Student: The target is non-specific lipid-transfer protein-like 1 from Caenorhabditis elegans: MAFKSDVIFEEIKERIATDKEMVKKVGTSFRMTIAGADGKTKVWTIDAKSDTPYVGDDSSRPVEIEINIKDSDFIAIAAGKMKPDQAFMQGKMKLKGNIAKAMKLRTILDPKMLKAKL

The starting binder is a nanobody: QVQLQESGGGLVQPGGSLRLSCAASGFPFSDEIMYWVRQAPEKGLEWVSTIFPDGRTKYYKDSVKGRFTVSRDNAKNTLYLQMNSLKPEDAAQYYCAKDFSVDQDDSGTRVYVKYRGQGTQVTVSS

Modelled complex:
Amino acid sequence: MAFKSDVIFEEIKERIATDKEMVKKVGTSFRMTIAGADGKTKVWTIDAKSDTPYVGDDSSRPVEIEINIKDSDFIAIAAGKMKPDQAFMQGKMKLKGNIAKAMKLRTILDPKMLKAKL
Amino acid sequence: QVQLQESGGGLVQPGGSLRLSCAASGFPFSDEIMYWVRQAPEKGLEWVSTIFPDGRTKYYKDSVKGRFTVSRDNAKNTLYLQMNSLKPEDAAQYYCAKDFSVDQDDSGTRVYVKYRGQGTQVTVSS
């Protein structure tokens, strides 16, 4: 089963490759474990910290922040229906790492840039 | 070089109020997200509140929401926690912190703080 978030991660990959200001503002790295409706998971790495920014499935890259979230909740954030800090406070996003750095997701998951891909 | 010094704790009756202060130095305080955390006897470290550099973006643990107000004075490098309607369960050593981290799973949340001060004791007794 395809994850609806896949198109959002592909858009983030494009933005991280072309938008140096976004990379600079984010300045950290994430491992995103996305839970599908069928109980399967998909893992994405977003690295906006290293000299070679990266989005993909290479889990060998070290990250500062680990996040677990349902595909549907991730899409709600990308659509602007839920903010990342709200998702964290409501228990929809499980987090390992520094909270201040994790909230840089607001920059990565900006609905202005992502909503059209839904 | 990071230095954090908490003050303002004390003994209060249930329903009472206290205002905690945290003097900060050795880092660009006005650029940092700051936190209040607490530790009660026989319990682990517990997150209480977060405040962003703008002084307006704030978050609270559910059990203190509506009773506690976090604030900051970036010109004085000082963080505050106004605690109203205090309950016995609020009794703890309170710390201001930076570089706050969590590790969440199905069984709970573990809290890690890289930088904190010595803390200030809040005691609530009848």
């Amino acid at each position: 089963m395809a994850f609806k978030s896949d198109v959002i991660f592909e858009e983030i990959k494009e933005r991280i490759a072309t938008d140096k200001e976004m990379v600079k503002k984010v300045g950290t790295s994430f491992r995103m474990t996305i839970a599908g409706a069928d109980g399967k998971t998909k893992v994405w790495t977003i690295d906006a910290k290293s000299d070679t920014p990266y989005v993909g499935d290479d889990s060998s890259r070290p990250v500062e922040i680990e996040i677990n979230i349902k595909d549907s909740d991730f899409i709600a954030i990308a659509a602007g229906k839920m903010k990342p800090d709200q998702a964290f406070m409501q228990g929809k996003m499980k987090l390992k790492g520094n909270i201040a750095k994790a909230m840089k997701l607001r920059t990565i998951l900006d609905p202005k840039m992502l909503k059209a891909k839904l | 070089q990071v230095q954090l010094q908490e003050s303002g704790g004390g003994l209060v009756q249930p329903g009472g109020s206290l205002r905690l202060s945290c003097a900060a130095s050795g880092f660009p305080f006005s650029d940092e997200i700051m936190y209040w955390v607490r530790q009660a006897p026989e319990k682990g470290l517990e997150w209480v509140s977060t405040i962003f550099p703008d002084g307006r973006t704030k978050y609270y643990k559910d059990s203190v929401k509506g009773r506690f107000t976090v604030s900051r004075d970036n010109a004085k490098n000082t963080l505050y926690l106004q605690m109203n309607s205090l309950k016995p369960e609020d009794a703890a050593q309170y710390y201001c912190a930076k570089d706050f981290s969590v590790d969440q799973d199905d069984s709970g949340t573990r809290v890690y703080v890289k930088y904190r001060g010595q803390g200030t004791q809040v005691t609530v007794s009848s």

Where do they meet?

Tutor: At a target strand, Lys94 to Asn98, and helical residues including Asp85, Phe88, Met89, Ile99, Ala100 and Met103. The binder's CDR3 loop pairs with the strand through backbone hydrogen bonds, while CDR1, CDR2 and framework Trp47 meet the helices. Numbering is sequential along each chain, without an antibody scheme. Every structure and binding effect here is computed rather than measured.

Student: Binder Val102 rests against target Leu95 and Ile99, and its backbone bonds to Gly97. What does Val102Tyr do?

Tutor: It is predicted to weaken binding, so the starting design remains the baseline, our best so far. The mutant has no reliable modelled pose, but a tyrosine ring may be too bulky beside the paired backbones.

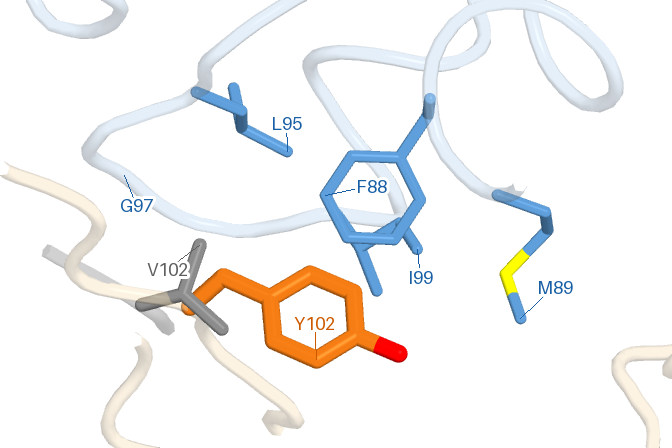
Val102Tyr near target Phe88, Met89, Leu95, Gly97 and Ile99, with the old side chain gray, the new one orange and target residues blue. These views use one predicted model apiece and draw its polar contacts as dashes; the text counts only contacts that most of the models share.

Student: What about Tyr35Phe/Phe100Val/Val102Glu? Binder Tyr35 only grazes target Asn98, Ile99 and Ala100, while Phe100 leans on Ile99 and bonds through its backbone to Asn98 and Ile99.

Tutor: This mutant is predicted to strengthen binding and becomes the baseline. Phe35 now sits against target Ile99. Val100 retains just the backbone bond to Ile99, and Glu102 keeps its Gly97 bond and Ile99 contact but loses Leu95. Removing the hydroxyl at 35 may suit nonpolar Ile99, though no single substitution can take the credit.

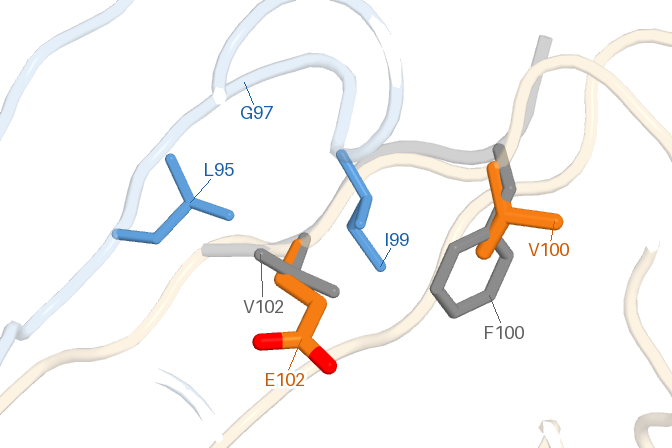
Phe100Val/Val102Glu with target Leu95, Gly97 and Ile99.

Student: Binder Thr57 brushes target Arg106, Val100 bonds to the Ile99 backbone, and Asp103 lies against Lys96. How does Thr57Tyr/Val100Leu/Asp103Tyr fare?

Tutor: It is predicted to weaken binding greatly and is dropped. No dependable pose emerges. The larger side chains might crowd the interface, or losing the negative charge beside target Lys96 might matter.

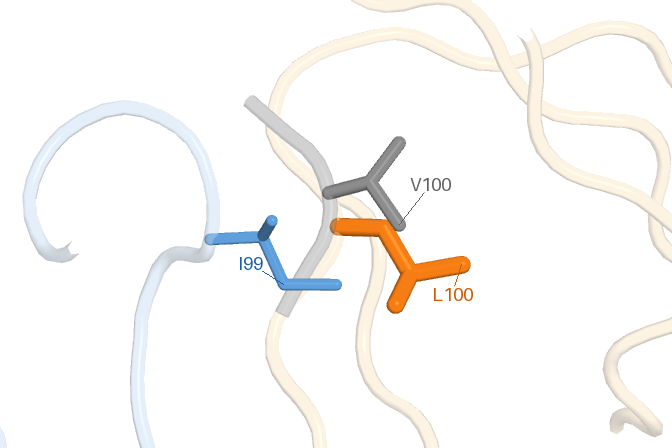
Val100Leu with target Ile99.

Student: Binder Asp99 makes only glancing contact with target Asn98. What happens with Asp99Gln?

Tutor: Predicted binding weakens sharply, so Asp99 stays. The mutant cannot be placed with confidence, and the original contact is too faint to explain the loss. Glutamine is longer and uncharged, so perhaps aspartate's charge or shape supports the CDR3 conformation.

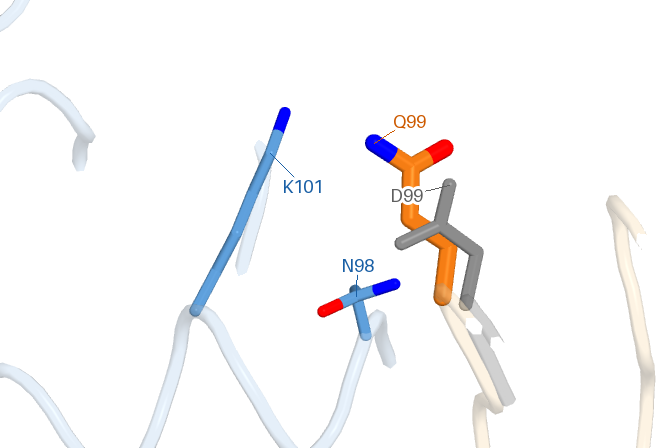
Asp99Gln with target Asn98 and Lys101.

Student: In CDR2, Tyr59 hydrogen-bonds to target Asp85 and lies against both Asp85 and Met89. And Tyr59Ser?

Tutor: That is predicted to weaken binding, and Tyr59 is kept. Serine still touches Met89 but loses Asp85. Binder Trp47 also loses Met89, while Phe52 gains Asp85 and Lys65 gains Met89. Serine probably lacks the reach to bridge the two target residues as tyrosine does.

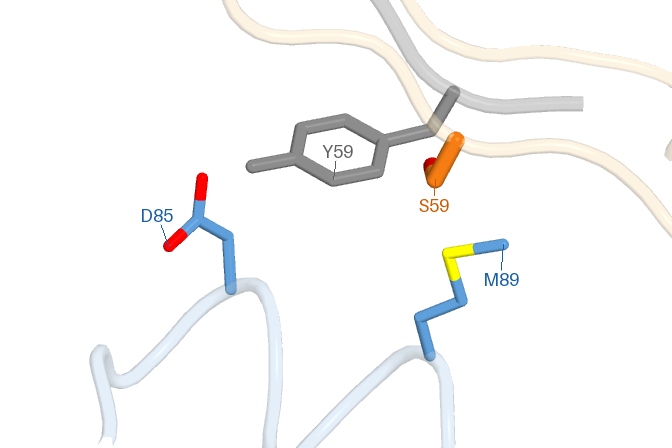
Tyr59Ser with target Asp85 and Met89.

Student: Back at binder Asp99, on the fringe of target Asn98, what does Asp99Asn give?

Tutor: A large predicted weakening, with no trustworthy pose, so the baseline stands. Asparagine is nearly the size of aspartate, which suggests that the carboxylate itself matters.

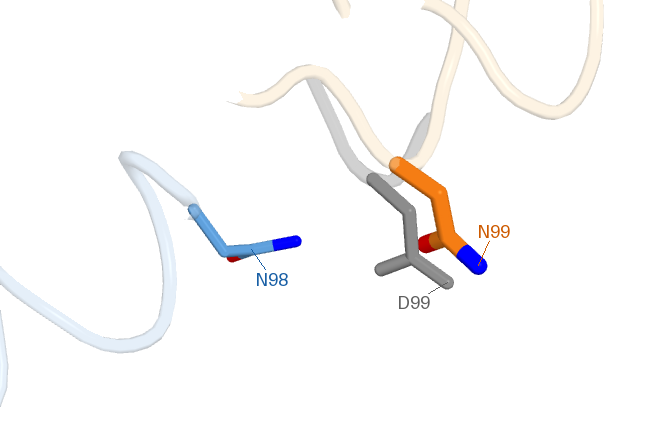
Asp99Asn with target Asn98.

Student: Binder Val100 and Glu102 bond to the backbones of target Ile99 and Gly97, respectively, and Glu102 also touches Ile99. What about Val100Met/Glu102Val?

Tutor: The pair is predicted to strengthen binding, and both carry forward. The backbone bonds persist, and the restored Val102 nestles against target Phe88, Leu95 and Ile99. That hydrophobic patch plausibly prefers valine to a charged glutamate, although methionine's share cannot be separated out.

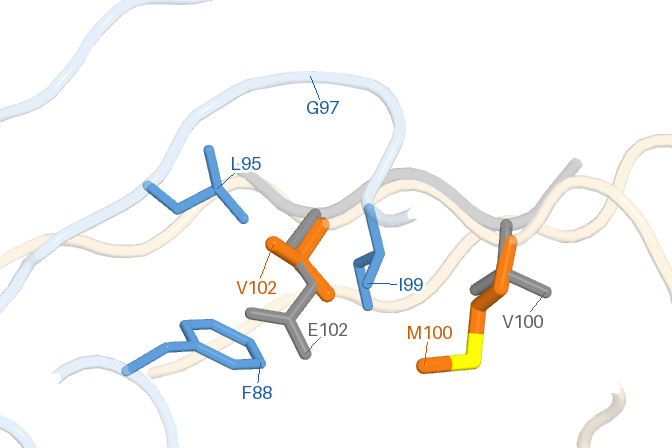
Val100Met/Glu102Val with target Phe88, Leu95, Gly97 and Ile99.

Student: Binder Phe35 rests on target Ile99. What if Phe35Tyr puts the hydroxyl back?

Tutor: Predicted binding is about the same, and Phe35 stays. Tyr35 only skims Ile99 and Ala100, while binder Met100 gains packing against Ile99 and Val102 loses it. Either ring seems acceptable in this setting.

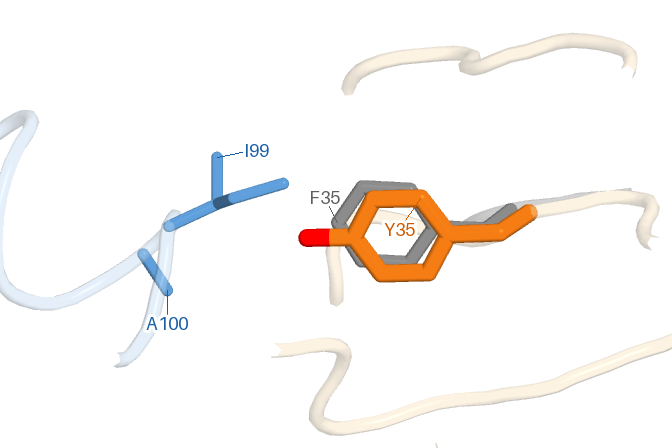
Phe35Tyr with target Ile99 and Ala100.

Student: Binder Phe52 touches target Met103, and Tyr59 spans Asp85 and Met89. How about Phe52Gln/Tyr59Asp?

Tutor: Binding is predicted to be essentially unchanged, so the baseline holds. Gln52 keeps Met103, but Asp59 loses Asp85 and hardly reaches Met89. Binder Trp47 loses Met89 and Val102 loses Phe88. New contacts may compensate: binder Ile33 with Met103, Met100 with Ile99, and Gln104 with Leu95.

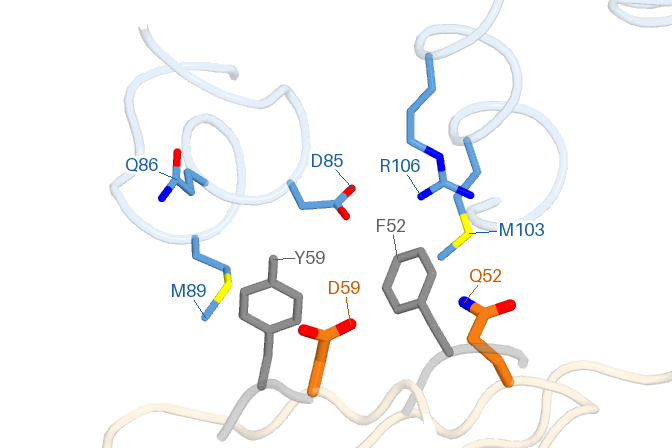
Phe52Gln/Tyr59Asp with target Asp85, Gln86, Met89, Met103 and Arg106.

Student: And Arg56Ile/Asp99Asn? Binder Arg56 has no lasting target contact, and Asp99 still grazes Asn98.

Tutor: Together they are predicted to weaken binding, and neither is kept. Contacts at both positions are unchanged, and binder Met100 and Gln104 even gain packing, so the interface does not explain it. The earlier single mutant makes Asp99Asn the likelier cause.

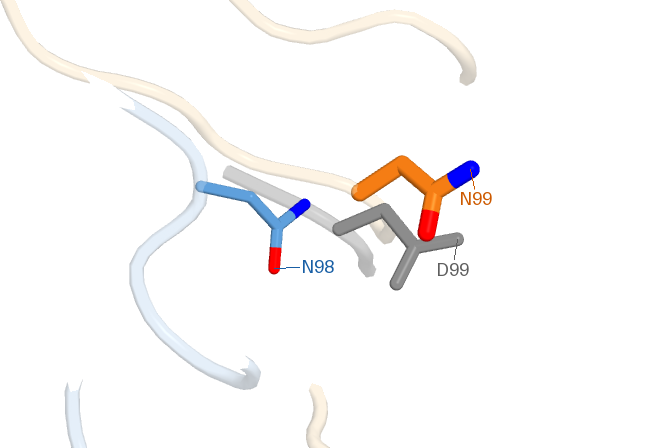
Asp99Asn beside target Asn98.

Student: In CDR1, Ile33 sits against target Ala100. What does Ile33Met do?

Tutor: It is predicted to strengthen binding and joins the baseline. Met33 still touches Ala100, while binder Phe52 gains contact with Asp85 and Met100 with Ile99. A flexible, unbranched side chain may let its neighbours settle more closely onto the helices.

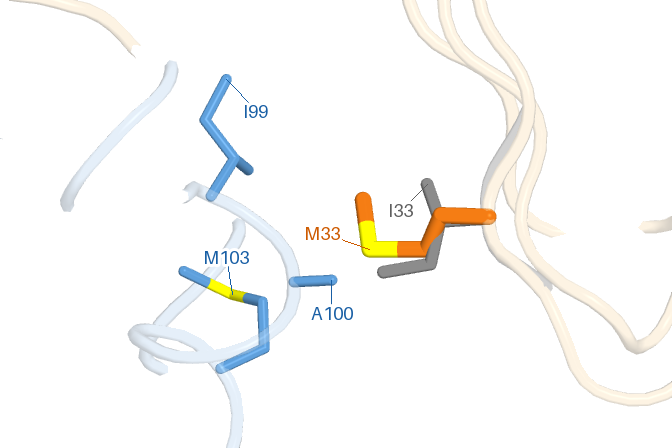
Ile33Met with target Ile99, Ala100 and Met103.

Student: Binder Met33 now touches target Ala100, and Phe52 touches Asp85 and Met103. Ser101 lies on Gly97 and bonds to the Asn98 backbone. What about Met33Leu/Phe52His/Ser101Asp?

Tutor: Weaker binding is predicted, so the baseline is retained. Leu33 adds Ile99, His52 hydrogen-bonds to Asp85, and Asp101 adds a bond to Asn98. However, packing is lost between binder 52 and Met103, Tyr59 and Asp85, Met100 and Ile99, and Val102 and Phe88. Polar groups must shed water to bond, so the gains may not repay those losses.

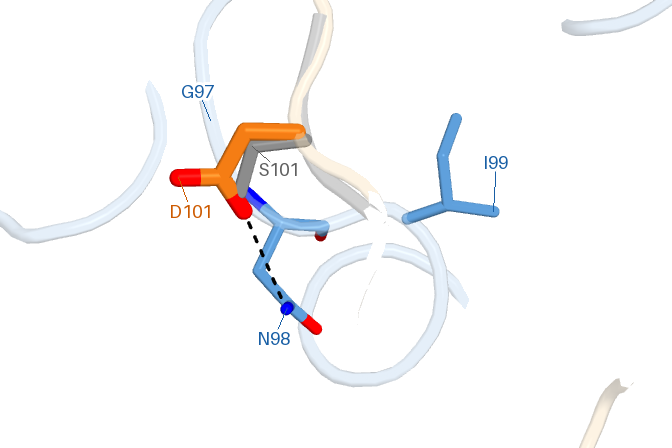
Ser101Asp with target Gly97, Asn98 and Ile99.

Student: Binder Phe52 and Tyr59 share target Asp85 and touch Met103 and Met89, respectively. What comes of Phe52Arg/Tyr59Ile?

Tutor: Little changes in predicted binding, and both rings stay. Arg52 keeps Met103 and forms a salt bridge with Asp85, but approaches the like-charged target Arg106. Ile59 touches Asp85 and Met89 without a hydrogen bond. Among other shifts, binder Asp106 gains a salt bridge to Lys94, while Trp47 loses Met89 and Val102 loses Phe88. The gains and costs appear to cancel.

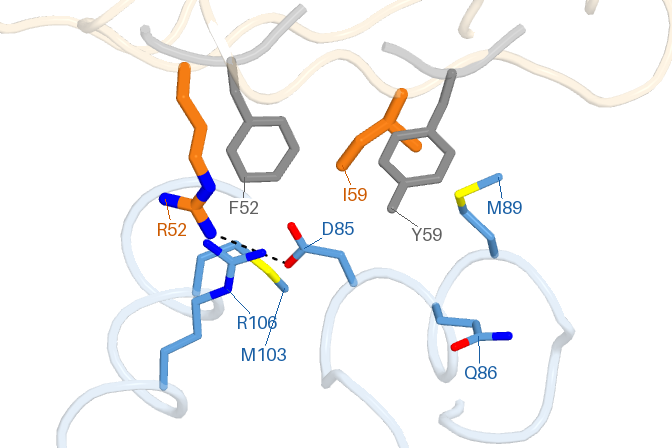
Phe52Arg/Tyr59Ile with target Asp85, Gln86, Met89, Met103 and Arg106.

Student: Binder Glu32 has no consistent contact with the target, and Asp99 just brushes Asn98. How does Glu32Asp/Asp99Asn do?

Tutor: It is predicted to weaken binding slightly and is set aside. Asn99 hydrogen-bonds to Asn98 and binder Met33 reaches Met103, but Phe52 and Met100 lose their packing against Asp85 and Ile99. The new bond may not quite make up for the missing carboxylate.

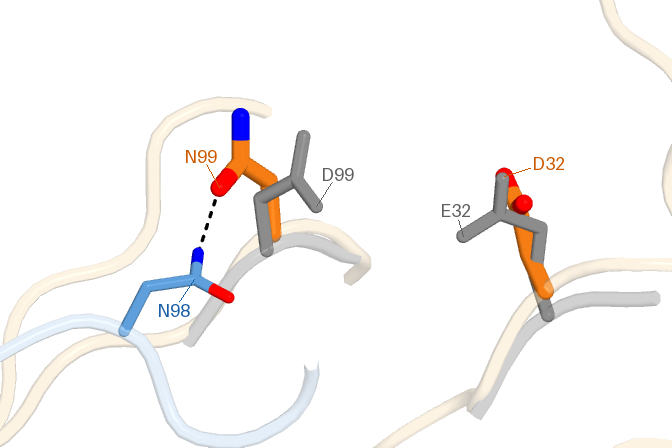
Glu32Asp/Asp99Asn with target Asn98.

Student: What of Asp99Asn/Met100Leu? Next to the lightly engaged Asp99, binder Met100 meets target Ile99 through both packing and a backbone bond.

Tutor: This pair is predicted to weaken binding, leaving the baseline in place. Both positions keep their contacts, while binder Met33 gains Met103 and Phe52 loses Asp85. Those shifts explain little, and the lost charge is again a suspect, though leucine may contribute.

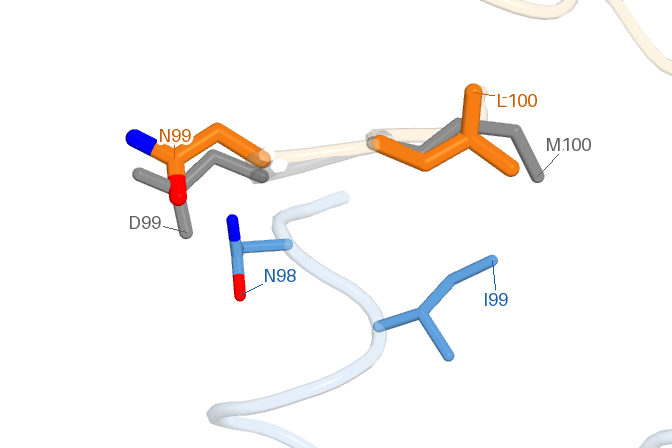
Asp99Asn/Met100Leu with target Asn98 and Ile99.

Student: Which design is best overall?

Tutor: The one carrying Ile33Met/Tyr35Phe/Phe100Met, which together are predicted to strengthen binding greatly over the start, with a confidently modelled interface: QVQLQESGGGLVQPGGSLRLSCAASGFPFSDEMMFWVRQAPEKGLEWVSTIFPDGRTKYYKDSVKGRFTVSRDNAKNTLYLQMNSLKPEDAAQYYCAKDMSVDQDDSGTRVYVKYRGQGTQVTVSS

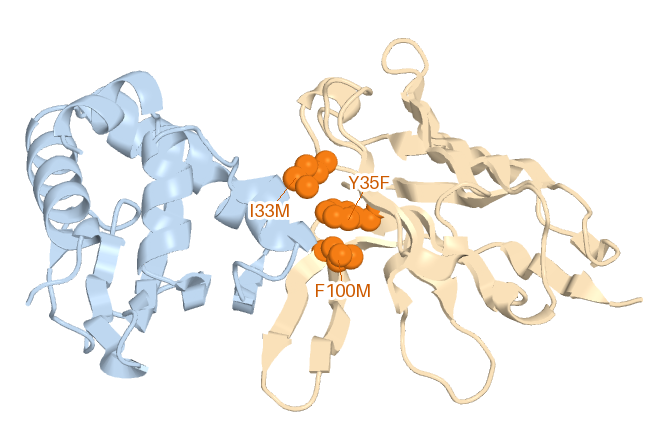
The final complex, with the target pale blue, the binder pale orange and side chains that differ from the start as orange spheres.

Student: So what does this target want from a binder?

Tutor: The predictions favor a CDR3 whose backbone at 100, 102 and 104 pairs with target Ile99, Gly97 and Leu95. Around it they favor nonpolar packing: compact valine at binder 102 against Phe88, Leu95 and Ile99, methionines at 33 and 100 against Ala100 and Ile99, and phenylalanine or tyrosine at 35. Binder Trp47, Phe52 and Tyr59 cover target Met89, Met103 and Asp85, although glutamine with aspartate, or arginine with isoleucine, does about as well at 52 and 59.

They disfavor tyrosine at binder 102, serine alone at 59 and, more tentatively, trading packing for extra hydrogen bonds. They also favor keeping binder Asp99: it scarcely touches the target, yet every mutant that replaces it is predicted to bind more weakly.